The starting design was a 71-residue minibinder that laid two helices against the FAD assembly factor SdhE from Rhodospirillales. Every structure and binding outcome described here was computed rather than measured.

Target sequence: MDAKRKRLLFHCTHMGMKENDVIFGDFAQAHLMDLSDQQVEALEVLLKNNDLDLFKWVMGKAPVPPEWDTDLMKRLQTFALEAKDA

Starting design: QIQLSRRARRALRLIRRILRNLREREERERREGREGSEEERRYRRSSERAIRILREVFLEFYREDLARALA

Predicted structure:
């Protein structure tokens, strides 16, 4: 795993809210090797947003601003539902 | 009968994940002789706070789901 992806994984697991560490950390561990370099960069940029805002967007508590309502955001929202909990 | 929305199920799933993580961590720290340390109390408080927040998020989603079904 390259340095860029190692740095992203560390970031996703050390955000500042336990909720986000789990959401983004689980996502990164599941998909980091499947993301293009462009998608890795996009995620790093997304993570610069306020932790509470990120939480609300992914959880569906607040609408996602158009500038952040990307395919990446949609993948994050879908991933949060992905675990089989039947 | 009200089916839970995707976002309500998302909140419950996250609660379960945090509880599982807490249980697994506490078992590990007990095995390694660090049970009851300040770091472990901080980790537990952080987990409990997150669960409290997620419980409120779930209840909000559930109330909205119920209101929608009754309209």
């Amino acid at each position: 795993m390259d340095a860029k992806r190692k740095r992203l994984l560390f970031h996703c697991t050390h955000m500042g809210m336990k909720e986000n560490d789990v959401i983004f950390g689980d996502f990164a561990q599941a998909h980091l090797m499947d993301l293009s370099d462009q998608q890795v960069e996009a995620l790093e940029v997304l993570l610069k947003n306020n932790d509470l805002d990120l939480f609300k967007w992914v959880m569906g508590k607040a609408p996602v601003p158009p500038e952040w309502d990307t395919d990446l955001m949609k993948r994050l929202q879908t991933f949060a539902l992905e675990a089989k909990d039947a | 009968q009200i089916q839970l929305s995707r976002r309500a199920r998302r909140a419950l799933r996250l609660i379960r994940r945090i509880l599982r993580n807490l249980r697994e961590r506490e078992e590990r720290e007990r095995r390694e002789g660090r049970e009851g340390s300040e770091e472990e109390r901080r980790y537990r408080r952080s987990s409990e706070r997150a669960i409290r927040i997620l419980r409120e998020v779930f209840l909000e989603f559930y109330r909205e789901d119920l209101a929608r079904a009754l309209a």

On the binder's first helix, Leu14 rested against target Glu19, Val22, Ile23 and Met59, while arginines reached target Asp26 and the C-terminal stretch. The second helix ran from target Lys18 past Phe55 to Lys61.

## Candidate 1: Arg7Lys

Arg7, on the first helix, grazed target Met59 and Gly60. Per the model, Arg7Lys probably boosted affinity, and it became the current lead. Lys7 settled against target Gly60, and binder Arg9 and Arg13 reached target Leu81, although binder Ile18 left target Lys18. The slimmer cation may have fitted this loop better.

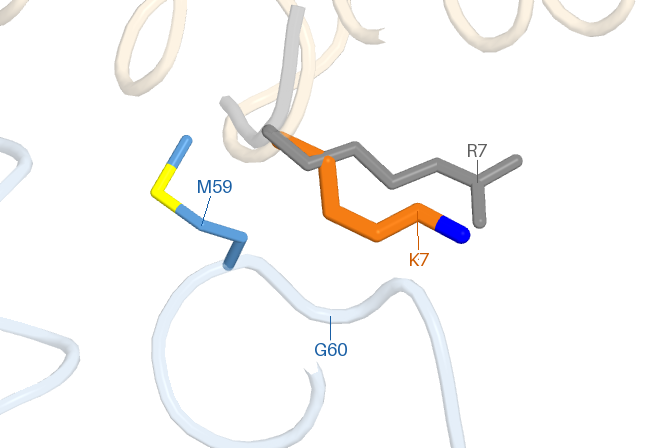
Arg7Lys beside target Met59 and Gly60, with the old side chain gray, the new one orange and target residues blue. Throughout, dashed lines are the polar contacts of just the one model drawn; only those that persist from model to model count as bonds in the text.

## Candidate 2: Ile53Leu

Ile53, on the second helix, lightly touched target Glu19. Ile53Leu sharply weakened predicted affinity. No reliable pose emerged, and so faint a contact hardly explains why, although leucine branches farther from the backbone and may have crowded the site.

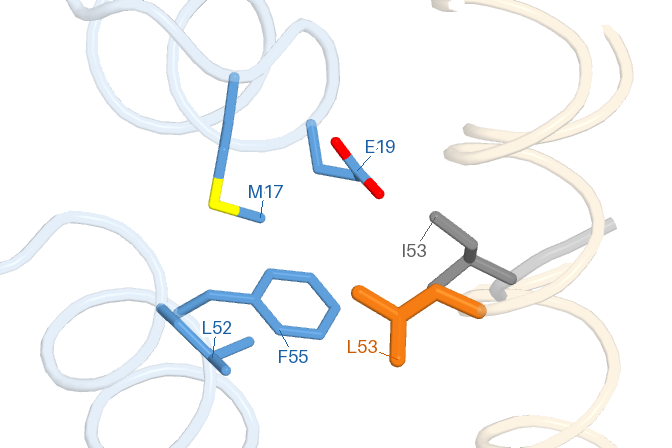
Ile53Leu near target Glu19 and Phe55.

## Candidate 3: Ala11Leu + Arg17Lys + Ala50Pro

Ala11 brushed target Met59, Arg17 lay on target Val22 and formed a salt bridge with Asp26, and Ala50 sat against target Lys18 and Glu19. The predicted consequence was much weaker binding. The complex had no dependable geometry. A mid-helix proline is a plausible cause, but the edits were not separated.

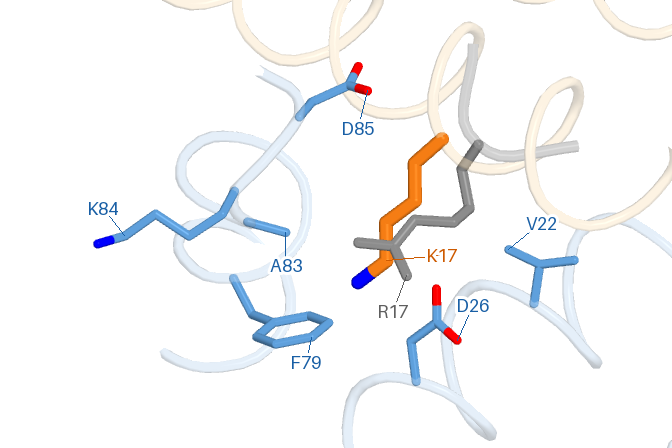
Arg17Lys, overlaid on the current lead's pose, near target Val22 and Asp26.

## Candidate 4: Ala50Glu

Ala50Glu alone replaced the methyl group facing target Lys18 and Glu19. Binding dropped steeply, per the model. The binder could not be placed with confidence, perhaps because glutamate brought bulk and like charge close to target Glu19.

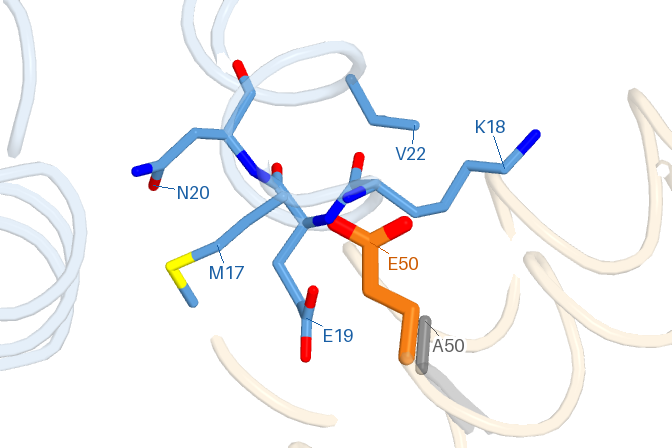
Ala50Glu, overlaid on the current lead's pose, beside target Lys18 and Glu19.

## Candidate 5: Arg10Glu

Arg10, on the first helix, hydrogen-bonded to the backbone of target Val58, Met59 and Gln77 and lay against Met59 and Ala80. Per the model, Arg10Glu probably lowered affinity greatly. No settled pose was found. Backbone carbonyl oxygens that accommodate arginine would likely repel a carboxylate.

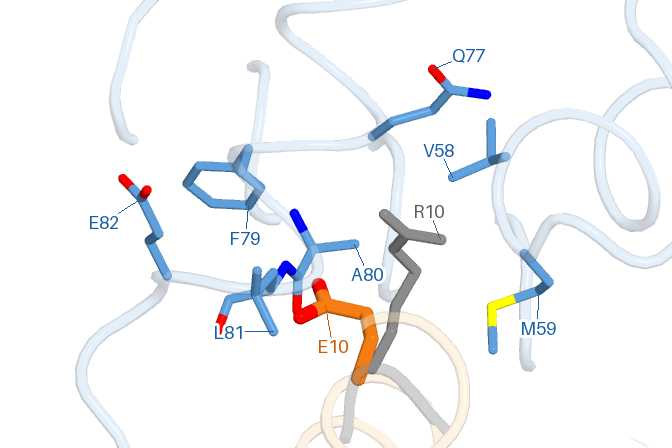
Arg10Glu, overlaid on the current lead's pose, among target Val58, Met59, Gln77 and Ala80.

## Candidate 6: Ile18Asp

Ile18, on the first helix, leaned on target Val22. Ile18Asp severely weakened predicted affinity. The binder's placement became uncertain, plausibly because a charged residue that favors helices poorly had replaced a hydrophobic contact.

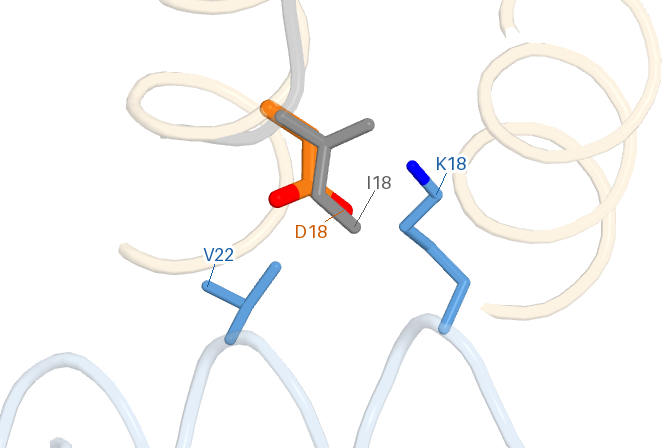
Ile18Asp, overlaid on the current lead's pose, near target Lys18 and Val22.

## Candidate 7: Ser46Ile

Ser46, on the second helix, just reached target Lys18. The computed consequence of Ser46Ile was far weaker binding. No convincing complex formed. The contacts offer little explanation, though a rigid, branched hydrophobe may suit this polar edge badly.

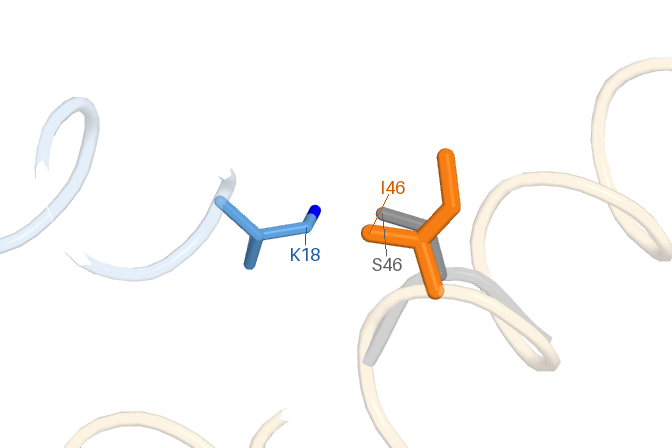
Ser46Ile, overlaid on the current lead's pose, beside target Lys18.

## Candidate 8: Glu60Tyr

Glu60, late in the second helix, formed a salt bridge with target Lys61. With Glu60Tyr, modelled binding fell sharply. The pose was unresolved, suggesting that the charge pair helped anchor this end of the helix.

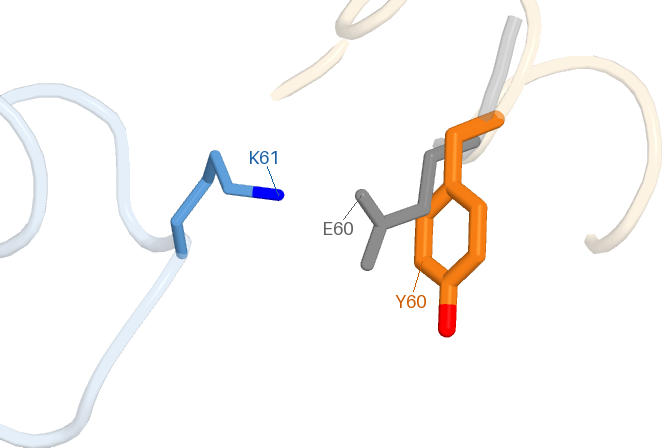
Glu60Tyr, overlaid on the current lead's pose, beside target Lys61.

## Candidate 9: Ile53Thr

Ile53 still made only marginal contact with target Glu19. Per the model, Ile53Thr probably raised affinity, and it joined Lys7 in the current lead. Thr53 lightly touched target Glu19 and Phe55, while binder Arg9 left target Leu81. Unlike leucine, threonine keeps isoleucine's branching next to the backbone, and its smaller, more polar side chain may sit more easily beside a glutamate.

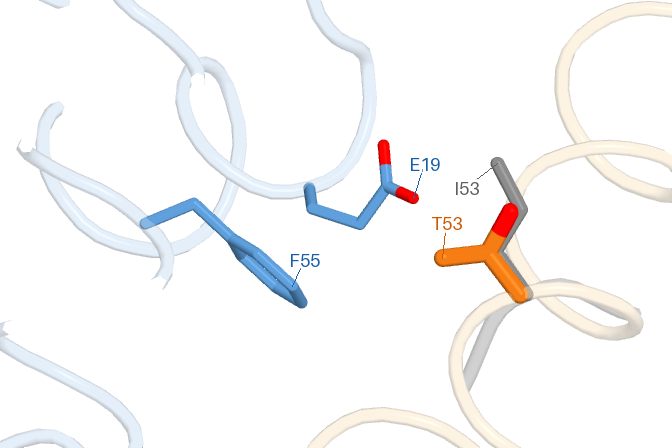
Ile53Thr near target Glu19 and Phe55.

## Candidate 10: Arg10Ala

Arg10 retained its backbone hydrogen bonds to target Val58, Met59 and Gln77 and contacted Met59, Ala80 and Leu81. Arg10Ala improved predicted affinity and was carried forward.

Ala10 kept only target Leu81, but its neighbors gained: binder Arg6 formed a salt bridge with target Glu82, Lys7 hydrogen-bonded to the target Gly60 backbone, and Arg13 met target Asp85. Removing bulk may have let the helix seat better. Since arginine was dispensable, the earlier result with glutamate probably reflected the added acid more than the lost hydrogen bonds.

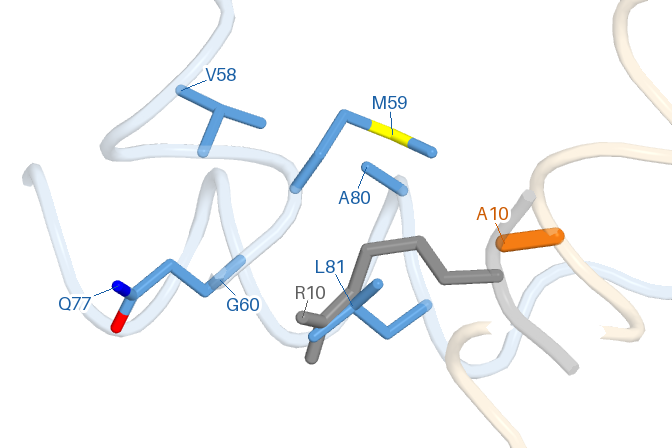
Arg10Ala among target Val58, Met59, Gln77 and Leu81.

## Candidate 11: Glu40Ala

Glu40, on the second helix, had no lasting contact with the target. The predicted consequence of Glu40Ala was essentially preserved binding, and the current lead stood. Ala40 was likewise clear of the interface, which probably explains the indifference.

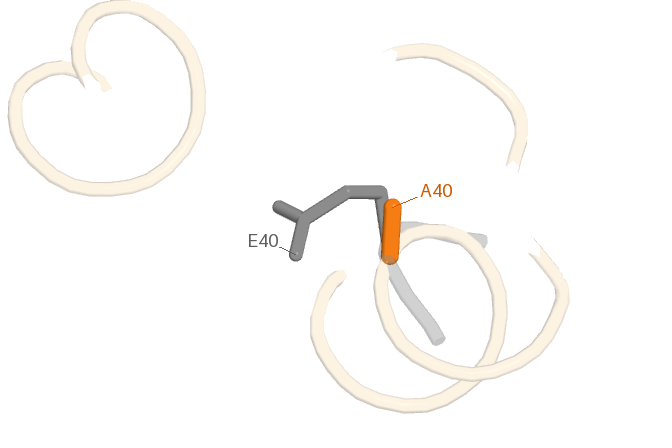
Glu40Ala, with no target residue close enough to draw.

## Candidate 12: Arg20Tyr

Arg20, on the first helix, skimmed the target's terminal Ala86. With Arg20Tyr, binding held about steady, per the model, and the edit was not kept. Tyr20 found no stable partner, and a new salt bridge from binder Arg13 to target Asp85 brought no evident benefit.

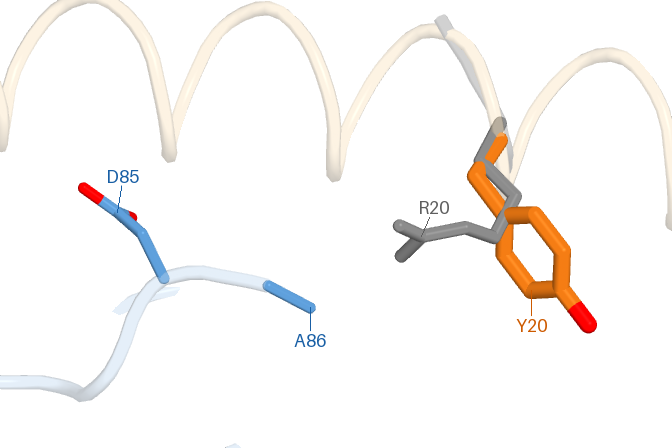
Arg20Tyr near target Asp85 and Ala86.

## Candidate 13: Phe61Trp

Phe61, on the second helix, rested on target Lys61. Per the model, Phe61Trp probably reduced affinity substantially. Trp61 touched target Met59 as well as Lys61, so the contacts alone do not explain the loss. The larger ring may have fitted this loop awkwardly.

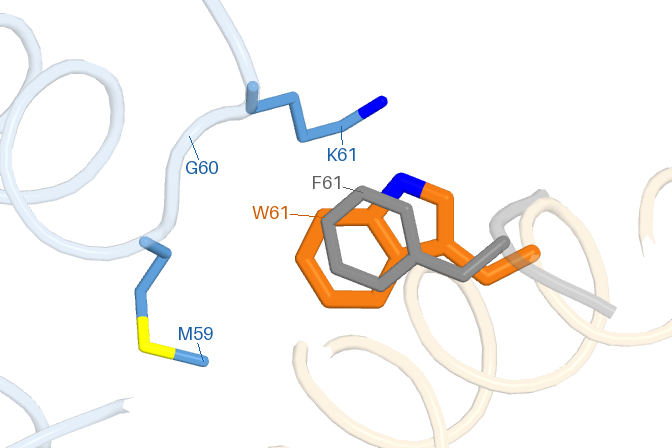
Phe61Trp against target Met59, Gly60 and Lys61.

## Candidate 14: Arg20Phe

Arg20Phe again replaced the arginine that grazed target Ala86. It left predicted affinity about as it was and was not adopted. Phe20 made no persistent contact. Binder Arg13 gained a salt bridge with target Asp85 while binder Arg49 lost one with target Glu19, changes that may have offset each other.

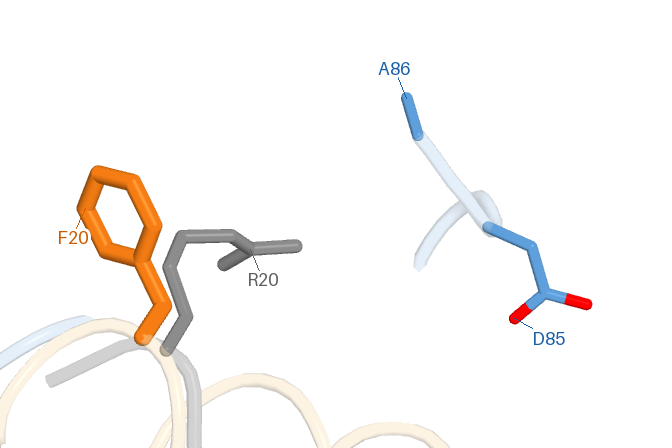
Arg20Phe near target Asp85 and Ala86.

## Candidate 15: Ala11Met + Ile18Met + Phe61Tyr

Ala11 lay at the edge of target Met59, Ile18 now contacted target Lys18, and Phe61 rested on target Lys61. The modelled consequence was weakened binding.

Met11 pressed against target Met59, Met18 spanned target Lys18, Glu19 and Val22, and Tyr61 hydrogen-bonded to the backbone of target Met59 and Lys61. Binder Ser46 and Ser47 closed on target Lys18, but binder Val57 lost target Phe55. The added bulk may have shifted the second helix, though no single edit can be blamed.

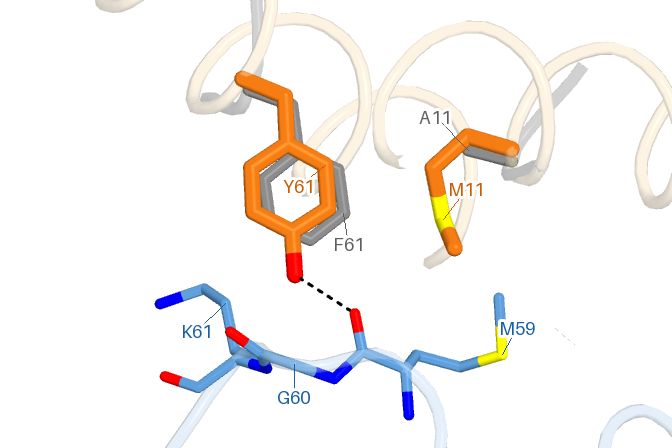
Phe61Tyr and Ala11Met around target Met59, Gly60 and Lys61.

## Candidate 16: Arg20Gln

Arg20Gln put a neutral, polar residue in place of the arginine bordering target Ala86. Computed binding held roughly steady, and the current lead was retained. Like the aromatic replacements, Gln20 did not engage the target, suggesting that this position contributed little.

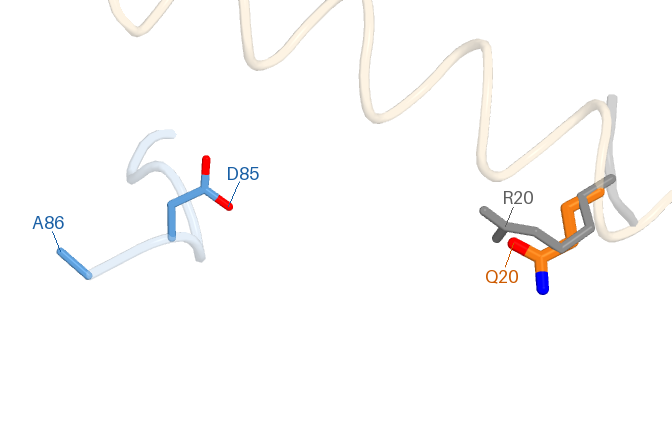
Arg20Gln near target Asp85 and Ala86.

## Candidate 17: Asn21Asp + Ser46Lys + Val57Thr

Asn21, on the first helix, brushed target Val22. On the second, Ser46 grazed target Lys18, and Val57 lay against target Phe55 and Lys61. Per the model, the combination probably boosted affinity, and it became the current lead.

Asp21 made no sustained contact, while Lys46 skimmed target Met15, Gly16 and Lys18. Thr57 gave up target Phe55 but hydrogen-bonded to Lys61, and binder Tyr43 gained a hydrogen bond to target Lys18. These polar contacts may account for the gain, although no edit was tested alone.

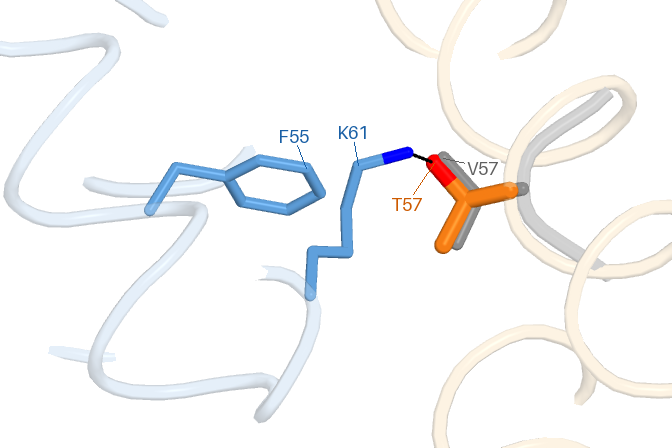
Val57Thr near target Phe55 and Lys61.

## The final design

Candidate 17 was the best overall, carrying Arg7Lys + Arg10Ala + Asn21Asp + Ser46Lys + Ile53Thr + Val57Thr. Its interface was modelled with confidence, and it was predicted to bind far better than the starting design.

Final sequence: QIQLSRKARAALRLIRRILRDLREREERERREGREGSEEERRYRRKSERAIRTLRETFLEFYREDLARALA

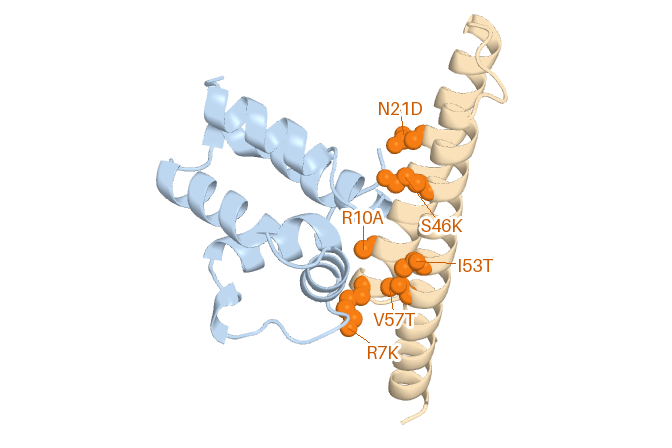
The final complex, with the target pale blue, the binder pale orange and side chains that differ from the start as orange spheres.

## What the target wants

The predictions favor a hydrophobic center with complementary charges around it. Binder Leu14 covered target Val22, Ile23 and Met59, and binder Leu54 covered target Glu19 and Phe55, although neither was varied. Binder Arg6, Arg16 and Arg17 paired with target Glu82, Asp85 and Asp26, respectively, while Lys7 bonded to the target Gly60 backbone and Arg13 to that of Ala80. Target Lys61 was best served by binder Glu60 and Phe61, possibly helped by Thr57, and target Lys18 was held by binder Ile18, Tyr43 and Ala50.

The models also favor compact binder residues at close approaches: alanine at 10 and 50, and threonine at 53. They argue against acids at 10, 18 and 50, leucine at 53, isoleucine at 46, tyrosine at 60 and tryptophan at 61. Positions 20 and 40 tolerated the replacements tried. Overall, fit appeared to matter more than making additional contacts.